The target was a bacterial rhodanese domain-containing protein.

Target sequence: MQAPPVHQRDFIMVFRNILPLVMNLESISTEELNGILAQENVHVFDMNDSSRWQQTHIPGAQNLDPNSISESDLNADKNSTLVFYCSNPMCRKAPNAAKKVKGMGFNDVRVLSAGITGWMSDGYEVEAA

Starting minibinder sequence: NNLSPEERILVRGFGLMLFYMAGGTDPELARRIREAVESEDPVEALIRLAREYLSPDDADDYIFILRRLMRMVRAANQ

The predicted pose of the binder on its target:
Amino acid sequence: MQAPPVHQRDFIMVFRNILPLVMNLESISTEELNGILAQENVHVFDMNDSSRWQQTHIPGAQNLDPNSISESDLNADKNSTLVFYCSNPMCRKAPNAAKKVKGMGFNDVRVLSAGITGWMSDGYEVEAA
Amino acid sequence: NNLSPEERILVRGFGLMLFYMAGGTDPELARRIREAVESEDPVEALIRLAREYLSPDDADDYIFILRRLMRMVRAANQ
Repeated sequence: MQAPPVHQRDFIMVFRNILPLVMNLESISTEELNGILAQENVHVFDMNDSSRWQQTHIPGAQNLDPNSISESDLNADKNSTLVFYCSNPMCRKAPNAAKKVKGMGFNDVRVLSAGITGWMSDGYEVEAA
Repeated sequence: NNLSPEERILVRGFGLMLFYMAGGTDPELARRIREAVESEDPVEALIRLAREYLSPDDADDYIFILRRLMRMVRAANQ
């Protein structure tokens, strides 16, 4: 018989929605992103430092500089699903980038608040460059 | 301390988040967080721990968000 769920982990997962909620941004869970990751219309952008992205990132994630994102860097049409992440739920780089990109006119912009740390903690596959 | 139920939930949640952000394995930090959450000024106690245990960037994010959420909860309780 399996042990009961860990309530501490459930409580921490609630914090994954705080920054998107207060910034009026859409969020996406690790489970949902993993389920759509292979779709052609889903583009995932890693806001972490280049060295950290090279060591580990979500499969297929493109590393962009959060301070200098241009529309051409995204290489996606305006109705594509764009997902931004950084390290953890308190990291502001990804929600700030998402807000900028919404201002460029993209219609489906989401934040993975779990970040790369939460993605790995939830047991999902990673890549290295 | 004089925290509302909502503020107490928030403070405890930020204690757990600090532990997670600091690597999630240090039993001394876990003890210090429990003490901080039950202290006379839990917000300041957590801020001091964040500055001690987190990178400067992580601490800045933690502190900014904690202070913002506490202000929002306090305003809603008026």

Every structure and every effect on binding described here was computed by a prediction model, and none was measured.

The first design changed D to N at position 61, in the binder's fourth helix, where the aspartate lay against the target's R92 and formed a salt bridge with it. Predicted affinity fell sharply, and the starting sequence remained the best design so far. The model could not place the variant reliably. Asparagine is about the size of aspartate but neutral, so the likely cause was the loss of the charge that paired with the arginine.

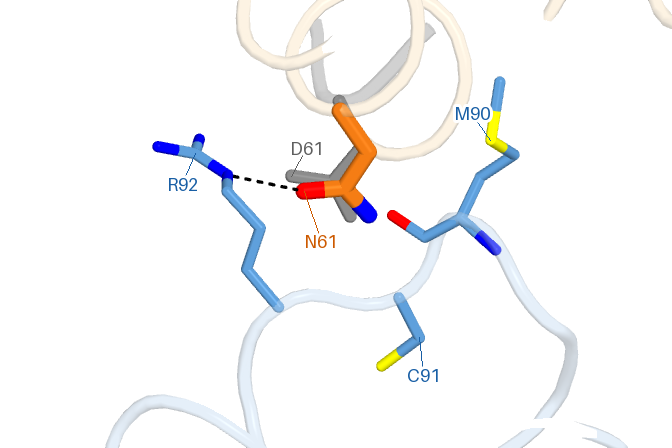
D to N at position 61 near the target's M90, C91 and R92, with the old side chain gray, the new one orange and target residues blue. These views use one predicted model apiece and draw its polar contacts as dashes; the discussion ignores those that don't recur across predictions.

Two substitutions in the first helix came next: L to I at position 10 and F to W at position 14. L10 had no consistent contact with the target, while F14 rested on the target's F15 and M90. The pair was predicted to weaken binding greatly and was dropped. No dependable binding mode emerged. Tryptophan may have been too bulky for that hydrophobic patch, although the isoleucine could also have contributed.

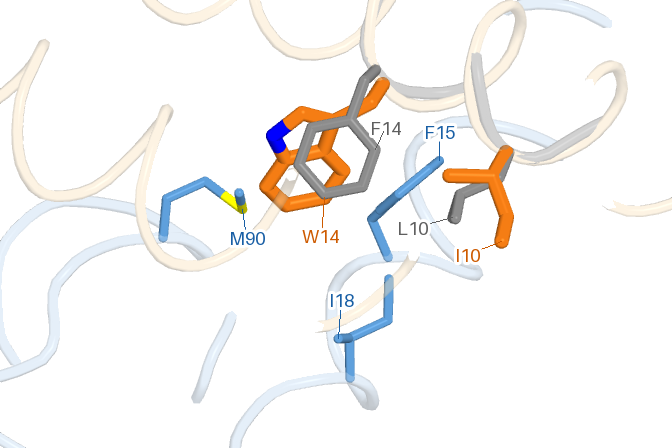
F to W at position 14 and L to I at position 10, overlaid on the earlier design's pose, with the target's F15, I18 and M90.

The binder's F14, with its ring against the target's F15 and M90, was then changed alone, from F to V at position 14. By the model, this design was far less likely to bind, and the phenylalanine stayed. The complex was too uncertain to show new contacts. Valine is hydrophobic but short, and probably could not cover the same surface.

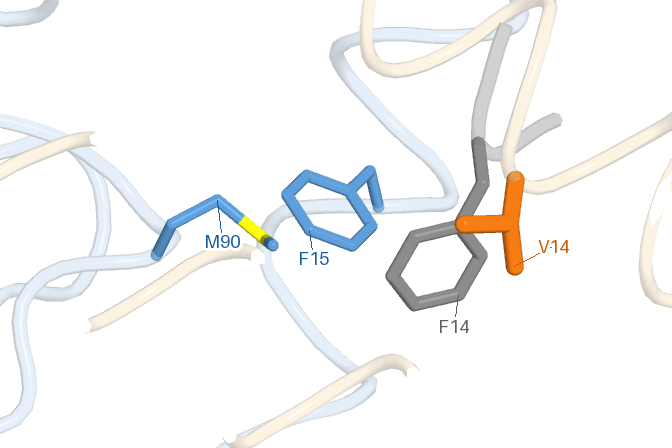
F to V at position 14, with the target's F15 and M90.

In the fourth helix, Y to R at position 62 was combined with L to F at position 69. Y62 only grazed the target's M90, and L69 sat against the target's I18. Predicted affinity decreased steeply, so neither substitution was kept. The binder had no well-defined placement. A rigid ring may have fitted poorly against I18, or a positive charge may have been unwelcome near the target's R92.

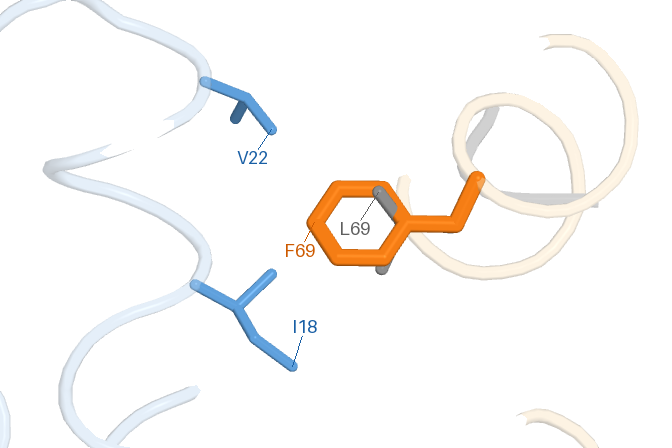
L to F at position 69, overlaid on the earlier design's pose, with the target's I18 and V22.

Another design changed M to V at position 17, a first-helix residue that shared the target's F15 and M90 with the binder's F14. Predicted affinity fell, and the starting sequence was still the best design so far. The variant's position on the target was uncertain. Methionine's long, flexible chain can settle between hydrophobic neighbors, whereas valine probably lacked the reach and is also less suited to a helix.

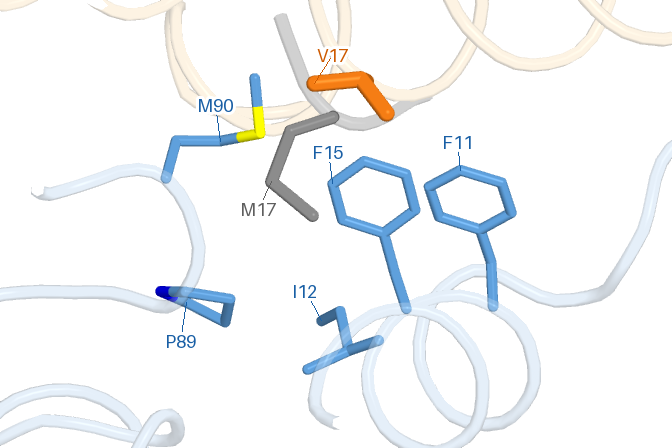
M to V at position 17, with the target's F11, I12, F15, P89 and M90.

F to L at position 19 was tried with F to Y at position 64. The binder's F19, in the first helix, brushed the target's Q8, and F64, in the fourth, lay against the target's R92. Predicted affinity increased, making this the best design so far. The new leucine had no regular target contact, and Y64 still lay against R92. Tyrosine preserves a flat face for the arginine and adds a hydroxyl suited to polar surroundings. That may have helped, but the contacts did not reveal which substitution mattered.

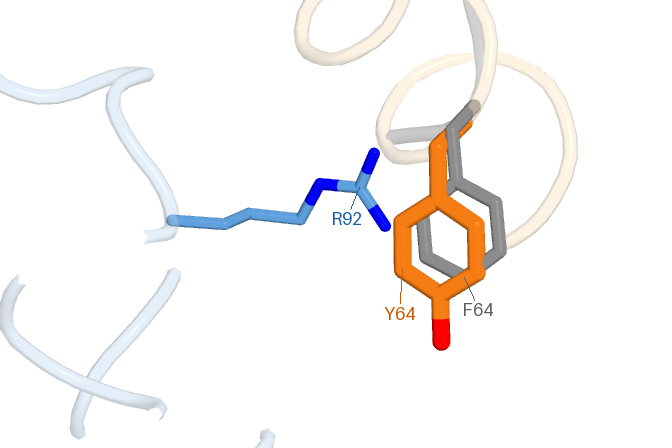
F to Y at position 64, with the target's R92.

On that background, the fourth helix received Y to D at position 62, R to N at position 68 and L to F at position 69. Y62 and R68 lightly touched the target's M90 and V22, respectively, and L69 met its I18. The combination was predicted to weaken binding severely and was discarded. The model found no convincing complex. Both designs containing F69 had now fared badly and both had also lost Y62, so either change could have been responsible.

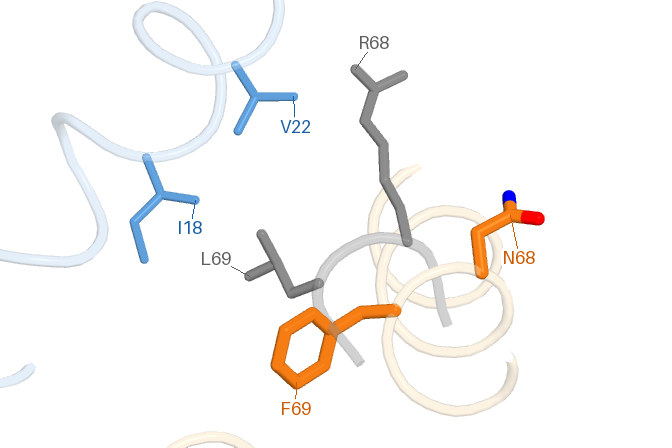
L to F at position 69 and R to N at position 68, overlaid on the earlier design's pose, with the target's I18 and V22.

Farther along that helix, the binder's M72 rested on the target's V22, and the next substitution was M to I at position 72. Predicted affinity was essentially unchanged, and the methionine was retained. I72 made no persistent contact with the target, which suggested that this peripheral contact contributed little.

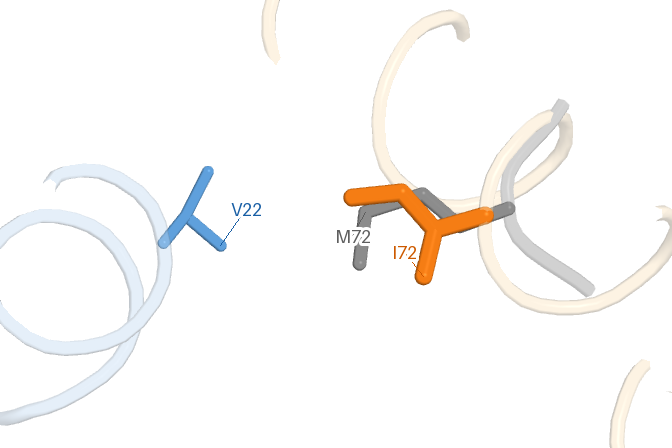
M to I at position 72, with the target's V22.

One design combined G to E at position 13, Y to W at position 20 and D to N at position 61. In the first helix, G13 skimmed the target's F11 and F15, and Y20 leaned on its I12. D61 contacted the target's C91 and R92, forming both a salt bridge and a hydrogen bond to the R92 backbone. Predicted affinity fell a long way, and the set was rejected. No reliable arrangement was found. N61 had been very damaging alone and could account for this result, leaving the other two substitutions hard to judge.

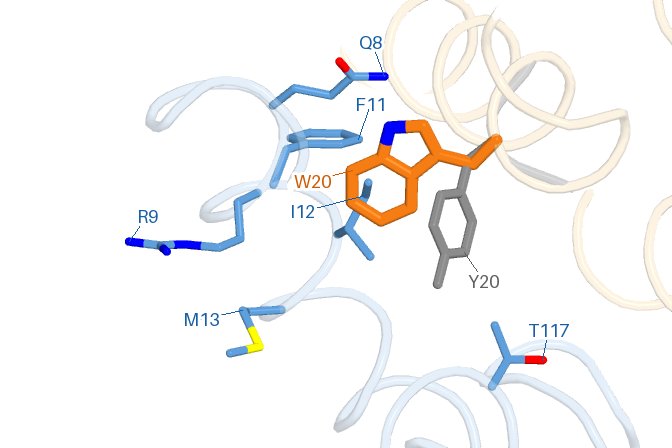
Y to W at position 20, overlaid on the earlier design's pose, with the target's Q8, R9, F11, I12, M13 and T117.

Y to D at position 64 was paired with I to Y at position 65. The binder's Y64 lay against the target's R92, and I65 against the target's L19 and M90. The model rated this design less likely to bind, and it was not carried forward. D64 formed a salt bridge with R92, while Y65 kept the isoleucine's partners and also reached R92. The binder's L69 lost contact with the target's I18. The new salt bridge may not have made up for losing the ring at 64, though this design could not separate the two substitutions.

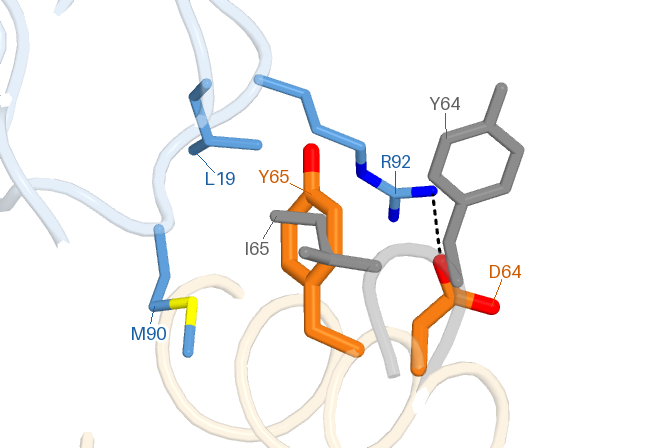
I to Y at position 65 and Y to D at position 64, with the target's L19, M90 and R92.

The following design changed G to P at position 13, where the glycine just touched the target's F11 and F15. This was predicted to weaken binding, so the glycine stayed. The model gave no trustworthy placement. Proline cannot donate a backbone hydrogen bond, and it probably distorted the helix that presents the binder's F14 and M17.

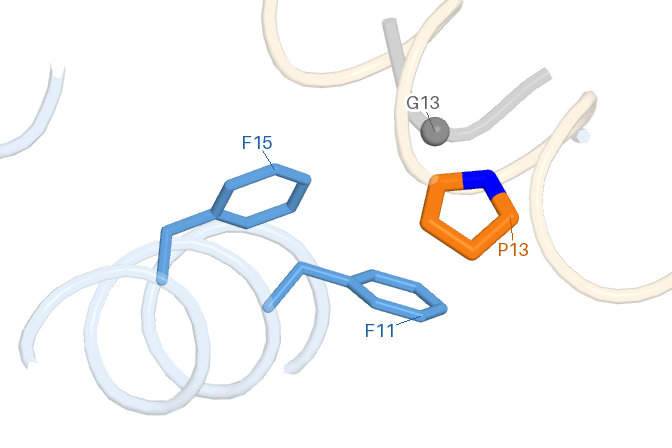
G to P at position 13, with the target's F11 and F15.

In the binder's second helix, I to V at position 33 replaced a residue with no stable target contact. Predicted affinity held about level, and the best design so far stayed in place. V33 likewise made no lasting contact. The binder apparently tolerated a slightly smaller hydrophobic side chain away from the interface.

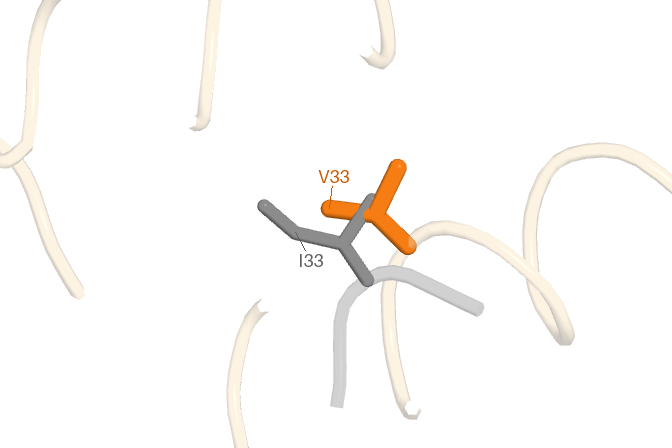
I to V at position 33, with no target residue close enough to be drawn.

Three fourth-helix substitutions followed: D to K at position 57, D to A at position 60 and L to Q at position 69. D57 formed a salt bridge with the target's K93, D60 grazed its R92, and L69 rested on its I18. Predicted affinity decreased greatly, and none was kept. The model settled on no clear complex. Removing acids beside two basic residues and putting a polar group against I18 could each have hurt.

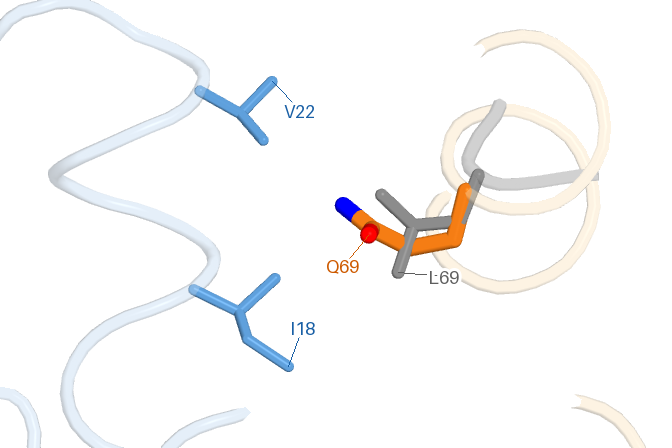
L to Q at position 69, overlaid on the earlier design's pose, with the target's I18 and V22.

L to A at position 16 was then combined with I to V at position 33 and I to Y at position 65. L16, in the first helix, rested on the target's F11, I33 lay away from the interface, and I65 met the target's L19 and M90. Predicted affinity rose substantially, and this became the best design so far. A16 contacted the target's Q8 and F11, and its backbone hydrogen-bonded to Q8. Y65 spread across the target's L19, M23, M90 and R92, while V33 remained out of contact. The binder's R68 gained a hydrogen bond to the backbone of the target's V22, and L69 lost the target's I18. Since V33 alone had been neutral, the gain probably came from a closer approach at 16, the new contacts at 65, or both.

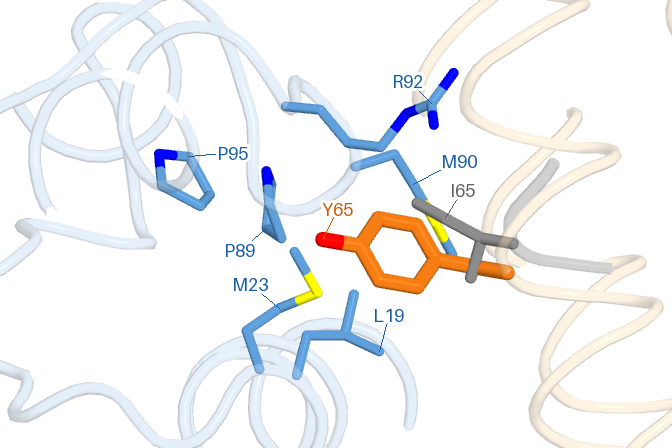
I to Y at position 65, with the target's L19, M23, P89, M90, R92 and P95.

Next came Y to N at position 65, replacing the ring that spanned the target's L19, M23, M90 and R92. This was predicted to strengthen binding, giving a new best design so far. N65 still touched L19 and M90 and hydrogen-bonded to the M90 backbone. The binder's L10 and Y20 gained the target's F15 and P89, respectively, and D58 hydrogen-bonded to its N88. Y20 lost the target's T117, and D61 and R68 lost their hydrogen bonds to the target's backbone. The small amide probably let the binder settle better against the loop around M90.

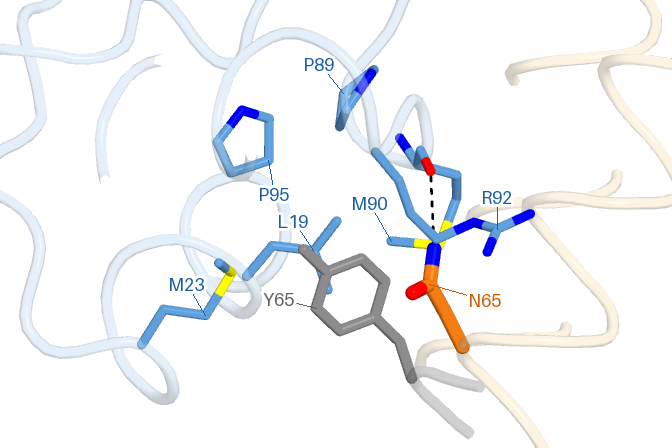
Y to N at position 65, with the target's L19, M23, P89, M90, R92 and P95.

Another design brought together L to I at position 10, L to I at position 19 and M to E at position 72. The binder's L10 lay on the target's F15, its L19 had no regular contact, and M72 brushed the target's V22. Predicted affinity fell steeply, and all three were dropped. I10 only skimmed F15, I19 stayed out of contact, and E72 still brushed V22. Looser packing on F15 or a charge beside the valine may have been responsible, though these small contact changes hardly explained so large a drop.

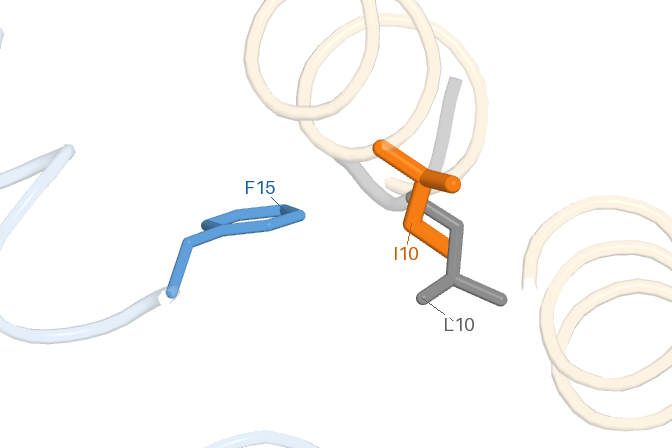
L to I at position 10, with the target's F15.

D to E at position 58 was tried with Y to S at position 64. In the fourth helix, D58 hydrogen-bonded to the target's N88, and Y64 lay against its R92. By the model, the variant was much less likely to bind, and it was set aside. Its placement was unreliable. The longer glutamate may have overshot N88, and serine, like aspartate earlier, offered R92 no ring.

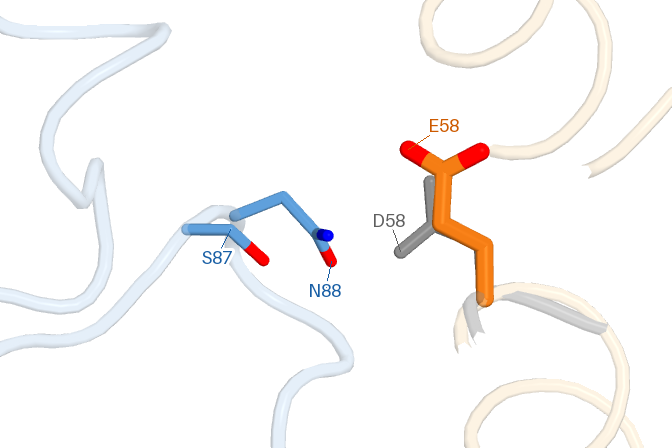
D to E at position 58, overlaid on the earlier design's pose, with the target's S87 and N88.

The best design overall was the one that introduced N65, and it also carried A16, L19, V33 and Y64. Its predicted affinity was far above that of the start, and its interface was modelled with confidence.

Final sequence: NNLSPEERILVRGFGAMLLYMAGGTDPELARRVREAVESEDPVEALIRLAREYLSPDDADDYIYNLRRLMRMVRAANQ

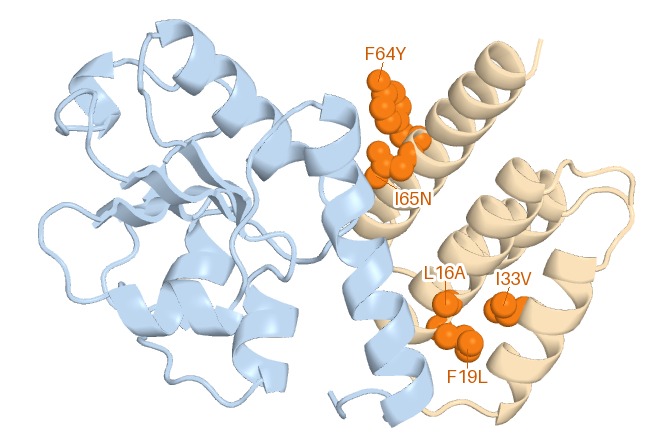
The final complex, with the target pale blue, the binder pale orange and side chains that differ from the start as orange spheres.

Against this target, the predictions favored hydrophobic cover for its F15 and M90, supplied by the binder's F14 and the long M17, with L10 and M21 alongside. They favored a negative charge at binder position 61 to pair with the target's R92, and a small amide at 65 to hydrogen-bond to the M90 backbone. Less certainly, because the substitutions came in groups, they favored an aromatic ring at 64 against R92, aspartate at 58 for the target's N88, leucine at 69 for its I18 and V22, and alanine at 16. The clearest things to avoid, by the model, were a neutral amide at 61, short branched side chains at 14 or 17, and proline at 13.